Substitutions in an antibody Fv designed against a YciI family protein

The target is a YciI family protein from Bacteroidota.

Target sequence: MKQYLLLLKGKKELDYSPEQLQKRLEEYRTWVTTIEEHYVADNRLERIGAHISQKNEITTDGPFLEAKEIIAGFIIIKATNLDEAVTISNSSPLLNYFEIYVRPMVPND

Starting Fv, with each chain numbered sequentially: VH: QVQLVQSGAEMKKPGASVKVSCKASGYTFTFYLIHWVRQAPGQGLEWMGWINPRDGKTNYAQKFQDWVTMTRDTSINTAYMELRLRSDDTAVYYCARMLNSFRDSGFNDWGQGTLVTVSS VL: DIQMTQSPSFLSASVGDRVTITCRASQGVSKYLAWYQQKPGKAPKLLIYAASKLYRGVPSRFGGSGSGTEFTLTISSLQPEDFATYYCQQRRNGRSTFGPGTKVEIK

Predicted starting complex, target first:
């Protein structure tokens, strides 16, 4: 019913191969199947980016940043209330690799 | 190579329970749901539910909600389906796994089936 | 749970014929539909997933189409090895229902 943004922050593992990444994706997609009626969208984010704290104050997160402040991706889910959204998020295998911040989204209109 | 190997045929009386096993190999057991499907003689396929081996959560078809219990033992990569039997529960019971973890795929890997015969 | 129907329940056809099997869902299932072939004494084999995608190794004479509530499986030129029962399966919201099946007999 209402949408919630799940922000994936940090990483718990520094060394990963393409094979390990593929297996993590398989595990994740199985979890999405178990919550399919709540799932809306997701995307992974690149490690690089920029922080603009005010006009002309730009800090870049260039390659090789240490990971705890990096937002690695997001997931959008729907749930009846925040408690349900948290319960859904707490069931995620992504907690093996990230912290998850659950934020209610303001409806458009 | 993904393999699902089921326990052997069972003969039971009405009112008894049966516990069918499904041993998985060739992949990471905790990363895929195990589905259970049955087929009575001369009848169609009937989805019973799934178990997620990672956390043990289950989802049962409405018809089986009070009759089936699905469990797993991750130390031996084995899923179990336990059913309280009635006289009309004679069937072949299959375990199955998705082709891949994408939610739009189908069941590619099936166990060989376990015949459960219920007779008085 | 979503109810599935299939038509026909049974058909008899000659080698080389075009065969069409229809599957209907009681509610929309988007593209989350699969087709299976089953021969006596064997586990089902996946033919089609996502309504229209041919599983690897399945002969190109098999095709699937449809979305929402109505789906078809087509065999463009029936072969002797296609004698079997065919099932559709919906998989919306992580749950599943099979259709009742269509038995295809070769004349």
């Amino acid at each position: 019913m209402k949408q919630y943004l799940l922000l994936l922050k940090g990483k718990k593992e520094l060394d990963y191969s393409p094979e390990q990444l593929q297996k993590r994706l398989e595990e994740y997609r199985t979890w999405v199947t178990t919550i399919e009626e709540h799932y809306v969208a997701d995307n992974r984010l690149e490690r690089i980016g920029a922080h603009i704290s005010q006009k002309n104050e730009i800090t870049t997160d260039g390659p090789f940043l240490e990971a705890k402040e990096i937002i690695a991706g997001f997931i959008i889910i729907k749930a009846t209330n925040l408690d349900e959204a948290v319960t859904i998020s707490n069931s995620s295998p992504l907690l093996n690799y990230f912290e998850i911040y659950v934020r209610p989204m303001v409806p458009n209109d | 190579q993904v393999q699902l190997v089921q326990s052997g045929a069972e003969m039971k009386k009405p009112g008894a329970s049966v516990k069918v096993s499904c041993k998985a190999s060739g992949y990471t057991f905790t990363f895929y749901l195990i589905h259970w499907v049955r087929q009575a003689p001369g009848q169609g396929l009937e989805w019973m539910g799934w178990i997620n081996p990672r956390d043990g959560k289950t989802n049962y078809a409405q018809k089986f909600q009070d009759w089936v219990t699905m469990t797993r033992d991750t130390s031996i990569n084995t899923a179990y389906m336990e059913l309280r039997l009635r006289s009309d529960d004679t069937a072949v019971y299959y375990c199955a796994r998705m082709l891949n973890s994408f939610r739009d795929s189908g069941f590619n890997d099936w166990g060989q089936g376990t015949l459960v015969t219920v007779s008085s | 749970d979503i109810q599935m129907t299939q038509s026909p329940s049974f058909l008899s056809a000659s080698v080389g014929d075009r065969v069409t099997i229809t599957c209907r869902a009681s509610q929309g299932v988007s593209k989350y539909l699969a087709w299976y072939q089953q021969k006596p004494g064997k586990a089902p084999k996946l033919l089609i997933y996502a309504a229209s995608k041919l599983y690897r190794g399945v002969p190109s004479r098999f095709g699937g189409s449809g979305s929402g509530t109505e789906f078809t499986l087509t065999i463009s030129s029936l072969q002797p090895e296609d004698f079997a029962t065919y099932y559709c399966q919906q998989r919306r919201n992580g749950r599943s229902t099979f259709g009742p099946g269509t038995k295809v007999e070769i004349k």

All the structures and changes in binding described here come from computation, not from measurement.

With light S96Y, the binder is predicted to bind the target more tightly. The serine in CDR-L3 has no stable contact, and the tyrosine only grazes target T33. More happens around it: heavy N52 settles against target T34, heavy K57 hydrogen-bonds to the T34 backbone, and heavy F102 reaches target V32, while heavy L33, heavy R103 and light N93 lose some packing. The ring may therefore help indirectly, by filling space and adjusting neighbouring loops. This variant becomes the parent, the design on which further substitutions are made.

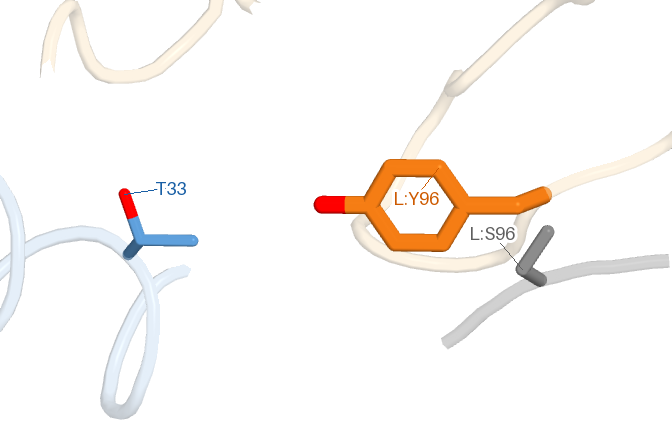
Light S96Y beside target T33, with the old side chain gray, the new one orange and the target's residues blue. Only one of the repeated predictions is pictured each time, with dashes for its possible hydrogen bonds; the description keeps to bonds found in a majority of the models.

The heavy K57R and F102G variant is expected to bind worse, and is dropped. In CDR-H2, the arginine keeps the lysine's hydrogen bond to the target T34 backbone and adds one to its side chain. In CDR-H3, the phenylalanine lies across target V32, T33, E36 and Y39, whereas glycine only brushes R29. Losing that broad nonpolar surface is the likelier cause, though the pair is not separated.

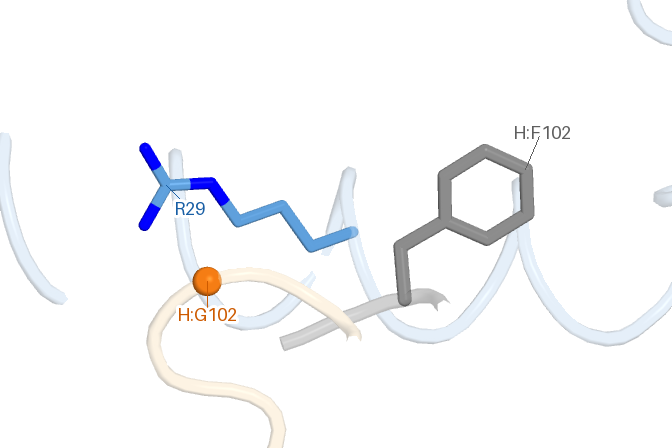
Heavy F102G near target R29, with the old binder laid onto the new pose.

Together, heavy K57L and light G94Y lower predicted affinity sharply. In the parent, heavy K57 hydrogen-bonds to the backbone of target T34, and light G94 in CDR-L3 uses its own backbone to bond to target E36. The variant cannot be placed reliably on the target, so its contacts are unknown. Leucine has no side-chain donor, and tyrosine may crowd a close approach that glycine allows. The parent stays.

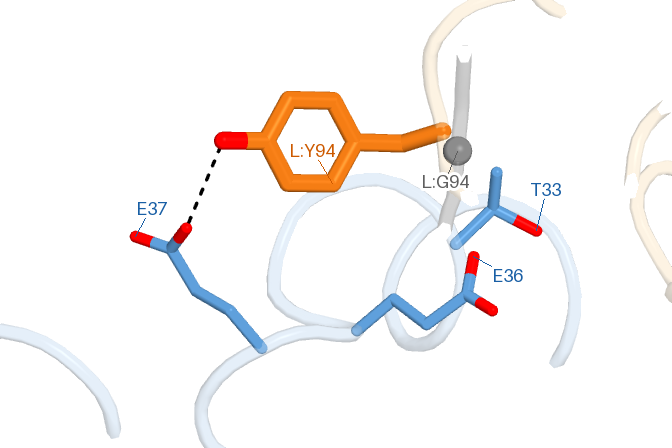
Light G94Y with target T33, E36 and E37.

With heavy F31D and R54Y, the modelled binder holds the target far less tightly, and neither substitution is kept. The parent's heavy F31, in CDR-H1, rests on target K23 and E27 and makes a backbone hydrogen bond to T30. Its heavy R54, in CDR-H2, bonds to the backbone of target S91 and lies against P93. No dependable pose emerges for the variant. An aspartate beside E27 could be repelled, but this step alone cannot assign the blame.

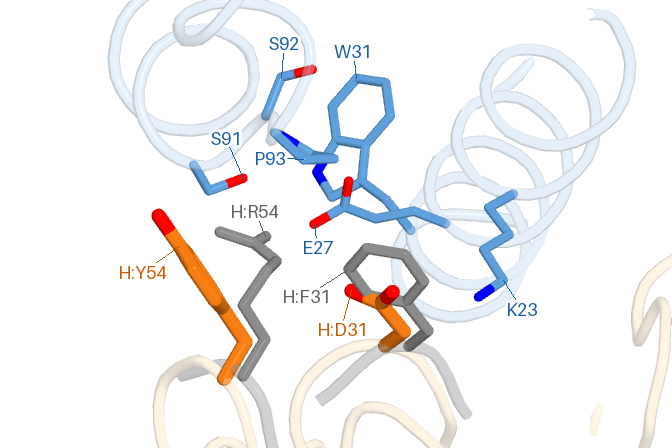
Heavy F31D and R54Y, laid onto the parent's pose, with target K23, E27, W31, S91, S92 and P93.

The heavy F102Y and light R91F variant is predicted to bind much worse, and is set aside. Its position on the target is uncertain. Tyrosine adds a hydroxyl to the ring that covers target V32, T33, E36 and Y39, while phenylalanine in CDR-L3 removes the salt bridge from light R91 to E36. Leaving that carboxylate without its partner could be costly, and so could burying a hydroxyl.

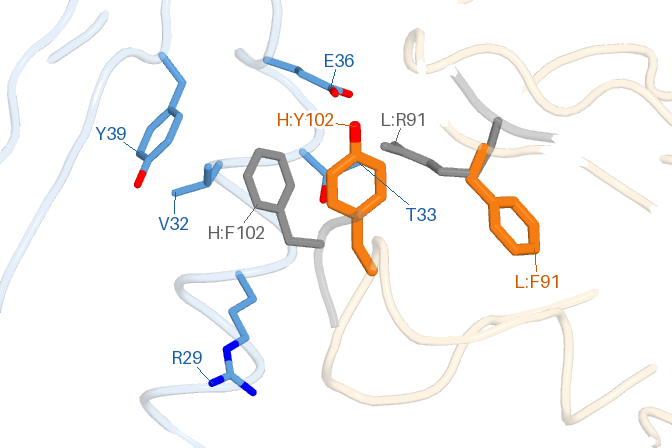
Heavy F102Y and light R91F, laid onto the parent's pose, with target R29, V32, T33, E36 and Y39.

The effect of heavy Y32W with S101A is a large fall in computed affinity. Tryptophan in CDR-H1 still leans on target E26 but loses the tyrosine's hydrogen bond to it. Alanine in CDR-H3, like the serine before it, makes only glancing contact with target R29. Heavy N52 and K57 also lose their hold on target T34, although heavy L33 regains it. The larger ring may be both missing a polar partner and displacing the loops. The parent is unchanged.

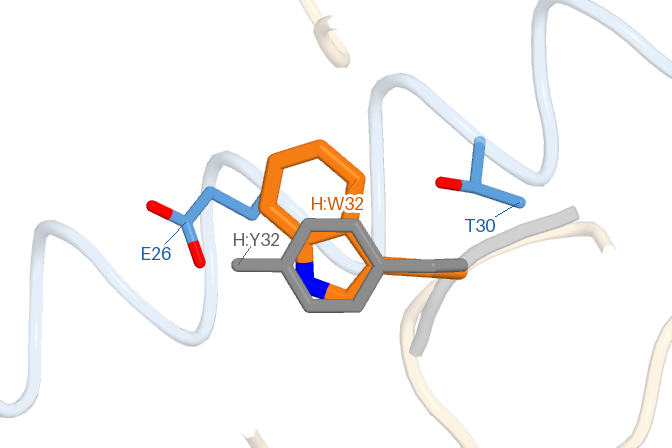
Heavy Y32W with target E26 and T30.

With heavy F31T and N52Y, predicted binding tightens. Threonine keeps the backbone hydrogen bond to target T30 and the packing on E27, and exchanges K23 for E26. In CDR-H2, the asparagine lies against target T34 alone, whereas tyrosine spans T30, W31 and T34, along the face of the target helix. Heavy L33 also reaches target T33, while light G94 loses its bond to E36. The wider aromatic contact is an appealing explanation, but the gain belongs to the pair, and both pass into the new parent.

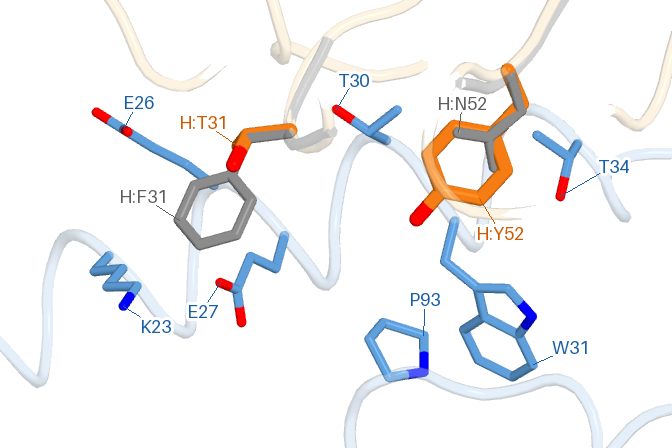
Heavy F31T and N52Y with target K23, E26, E27, T30, W31, T34 and P93.

The heavy N100V and light G94A variant binds worse in the model, and is not kept. Locally, both seem to gain. Valine in CDR-H3 adds target R29 to the asparagine's contact with E26. Alanine, where glycine only skims target E36, lies against T33 and E36 and makes a backbone hydrogen bond to E36. However, heavy F102 lifts away from E36 and Y39, and heavy R103 loses its salt bridge to E36. The new contacts seem to be worth less than those they displace.

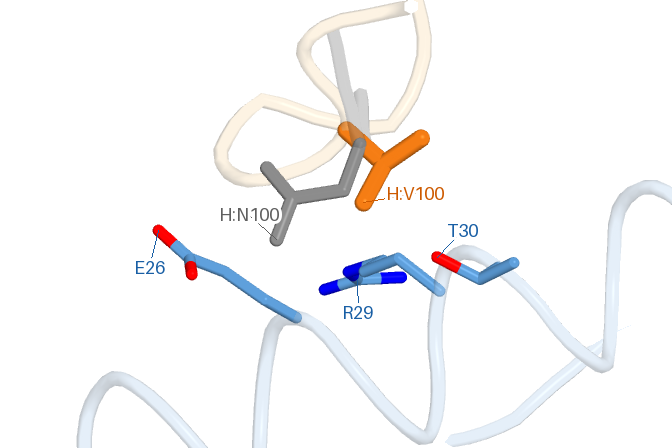
Heavy N100V with target E26, R29 and T30.

Heavy T31W and R103G together reduce the expected affinity. The tryptophan keeps the backbone bond to target T30, trades E26 for K23, and hydrogen-bonds to E27. Glycine in CDR-H3 gives up the arginine's salt bridge to target E36, and the adjacent heavy F102 comes off V32, T33 and E36. New hydrogen bonds from heavy N100 to target R29 and T33 evidently do not compensate. As in the previous step, a loosened grip around E36 accompanies the decline, and the parent stays.

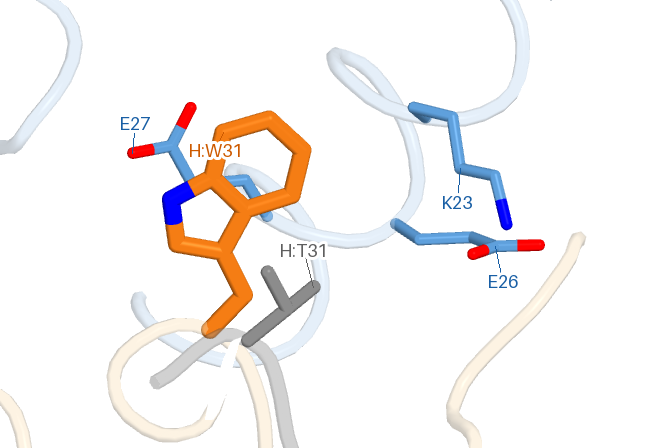
Heavy T31W with target K23, E26 and E27.

With heavy R54G, the binder is predicted to bind far less tightly. The arginine bonds to the backbone of target S91 and covers P93, and glycine makes no lasting contact. Heavy Y52 also slips off target W31, and heavy M98 off T33. Because this substitution comes alone, the loss can be tied to position 54. A substantial side chain here probably both covers the proline and steadies CDR-H2. The arginine is retained.

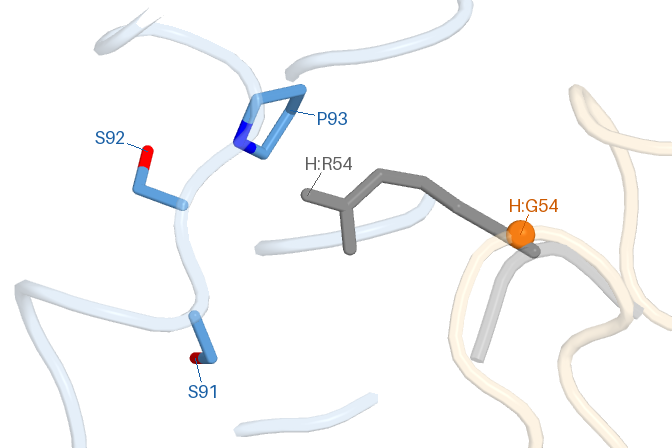
Heavy R54G with target S91, S92 and P93.

The heavy Y52V and F102M variant is computed to bind much worse, and is dropped. It replaces the ring on target T30, W31 and T34 along with the ring on V32, T33, E36 and Y39, and no trustworthy pose remains. Valine is short and methionine is flexible, so plausibly neither supplies the flat surface it replaces. Their shares in the loss are unknown.

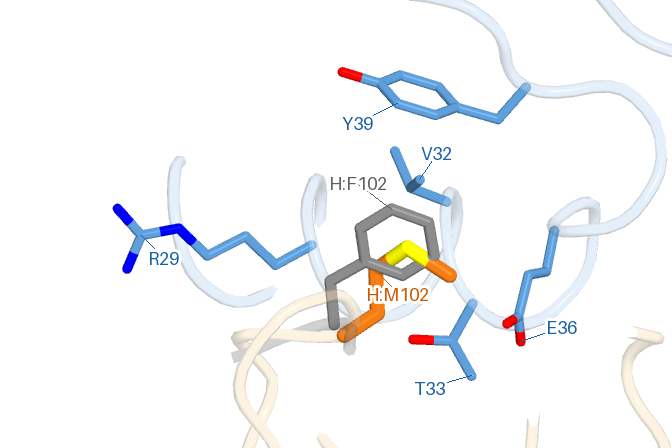
Heavy F102M with target R29, V32, T33, E36 and Y39.

Light Y96F leaves predicted affinity about where it is. The tyrosine's faint touch on target T33 disappears, while small gains appear elsewhere, including heavy F102 against target R29 and heavy R103 against Y39. The hydroxyl thus seems dispensable, which fits the idea that the ring's bulk is what improves on serine. With no advantage to the change, the parent keeps tyrosine.

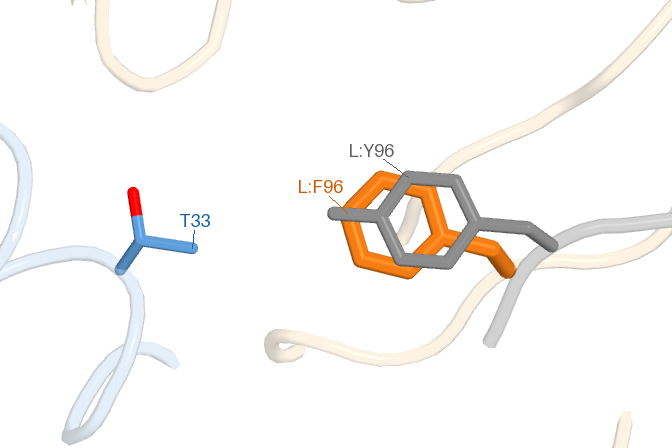
Light Y96F with target T33.

With heavy L33G and Y52W, modelled binding is far weaker, and the variant is discarded. In the parent, the CDR-H1 leucine sits on target T30 and T33, and the tyrosine on T30, W31 and T34. The variant has no well-defined pose. Glycine may leave a cavity against the helix, and tryptophan may not fit the tyrosine's place; either could be enough.

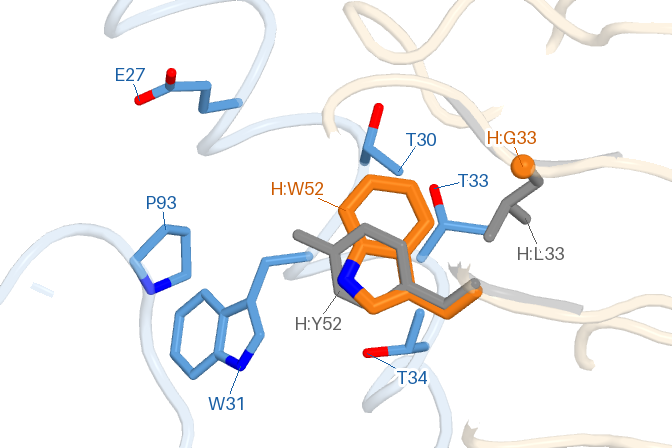
Heavy Y52W and L33G, laid onto the parent's pose, with target E27, T30, W31, T33, T34 and P93.

The heavy Y52F variant is predicted to bind much worse, so tyrosine stays. Phenylalanine still meets target T30 and T34 but no longer reaches W31. Heavy R54 also loses its packing on target P93, and heavy M98 on T33. Only a hydroxyl has been removed, and no hydrogen bond from it to the target is seen, so the contacts explain the size of the loss only partly. It may help seat the loop. The same substitution is neutral at light 96, showing how much a group's value depends on its surroundings.

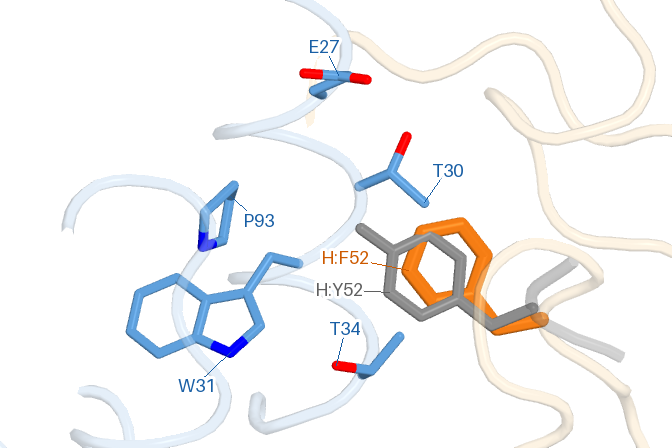
Heavy Y52F with target E27, T30, W31, T34 and P93.

Heavy T31I with L33F brings a steep drop in computed affinity, and the parent stands. The threonine lies on target E26 and E27 and bonds through its backbone to T30, while the leucine lies on T30 and T33. The variant's placement is too uncertain to show what replaces these contacts. Phenylalanine may be too bulky so close to the helix, and isoleucine removes a hydroxyl beside the glutamates, but neither is tested alone.

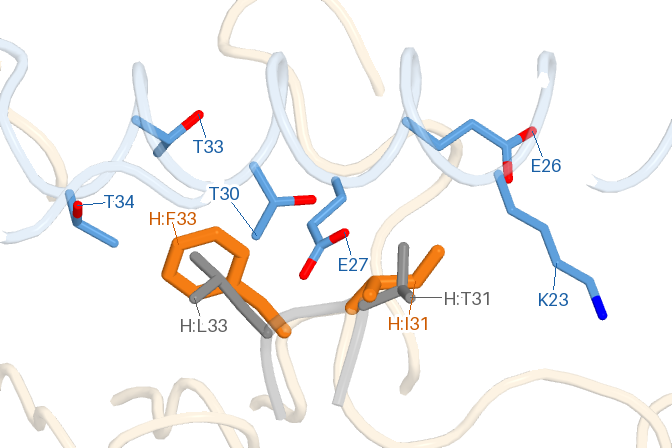
Heavy T31I and L33F with target K23, E26, E27, T30, T33 and T34.

With heavy Y32L, the binder is expected to bind less tightly, and the substitution is not adopted. Tyrosine hydrogen-bonds to target E26, whereas leucine only just reaches E26 and T30, and heavy T31 loses its packing on E26 as well. Both leucine and the earlier tryptophan lack this bond, which suggests that a well-placed donor for the glutamate matters here.

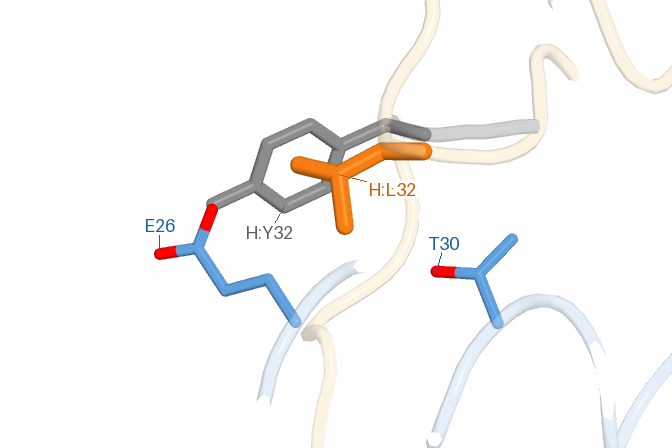
Heavy Y32L with target E26 and T30.

The heavy R54Y and light Y55H variant is predicted to bind better, and becomes the parent. Tyrosine gives up the arginine's bond to the target S91 backbone but stays against P93, and aromatic rings often stack well on proline. Light 55, in CDR-L2, has no persistent target contact before or after. Heavy N100 gains packing on target R29, while heavy L33 and M98 leave T33. The contacts do not clearly explain the gain, and an indirect effect of the histidine remains possible. R54Y also appears in the earlier, much poorer variant with heavy F31D, so that loss may reflect the aspartate or the different parent.

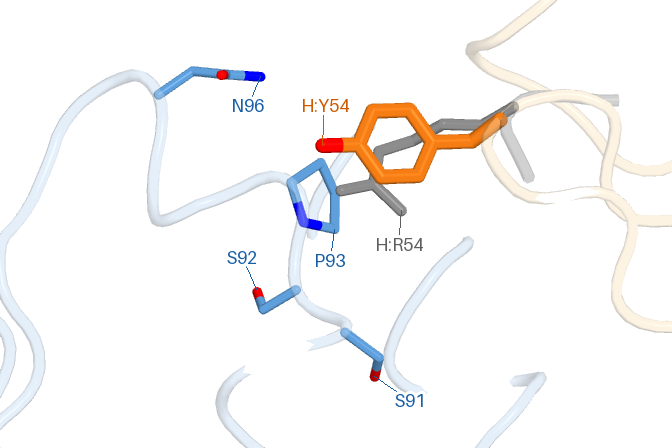
Heavy R54Y with target S91, S92, P93 and N96.

This parent is the best design overall. It carries heavy F31T, N52Y and R54Y with light Y55H and S96Y, has a confidently modelled interface, and is predicted to bind far better than the starting Fv.

Final sequence: VH: QVQLVQSGAEMKKPGASVKVSCKASGYTFTTYLIHWVRQAPGQGLEWMGWIYPYDGKTNYAQKFQDWVTMTRDTSINTAYMELRLRSDDTAVYYCARMLNSFRDSGFNDWGQGTLVTVSS VL: DIQMTQSPSFLSASVGDRVTITCRASQGVSKYLAWYQQKPGKAPKLLIYAASKLHRGVPSRFGGSGSGTEFTLTISSLQPEDFATYYCQQRRNGRYTFGPGTKVEIK

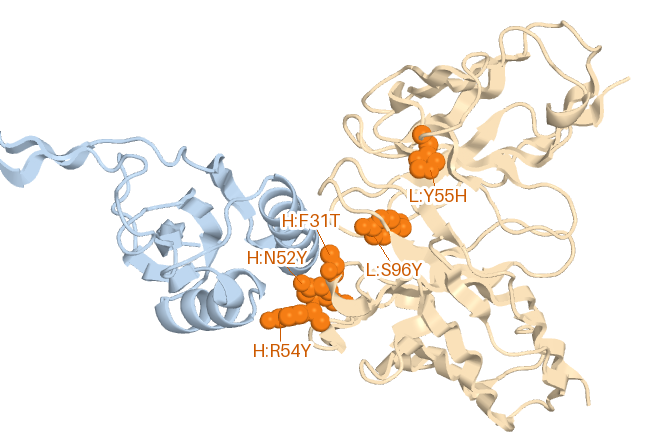
The whole final complex, with the target pale blue, the binder pale orange and the side chains that differ from the start as orange spheres.

The predictions favor a binder that follows the target helix from E26 to E36 and reaches across to P93. Tyrosine at heavy 52 covers target T30, W31 and T34, and even phenylalanine is a poor replacement. Heavy 54 needs a side chain that lies on target P93, with tyrosine or arginine serving. Phenylalanine at heavy 102 covers target V32, T33, E36 and Y39. Threonine at heavy 31, leucine at heavy 33 and tryptophan at heavy 50 complete the packing along the helix, and an aromatic ring at light 96 appears to support it indirectly.

Among polar contacts, the predictions favor tyrosine at heavy 32 for target E26, a donor such as lysine at heavy 57 for the target T34 backbone, and arginines at heavy 103 and light 91 for target E36. They argue against removing the side chain at heavy 54, losing the hydrogen bond at heavy 32 or the hydroxyl at heavy 52. On the weaker evidence of paired substitutions, they also argue against an acid at heavy 31, glycine or a bulky ring at heavy 33, a large residue at light 94, and new contacts gained at the expense of those around target E36.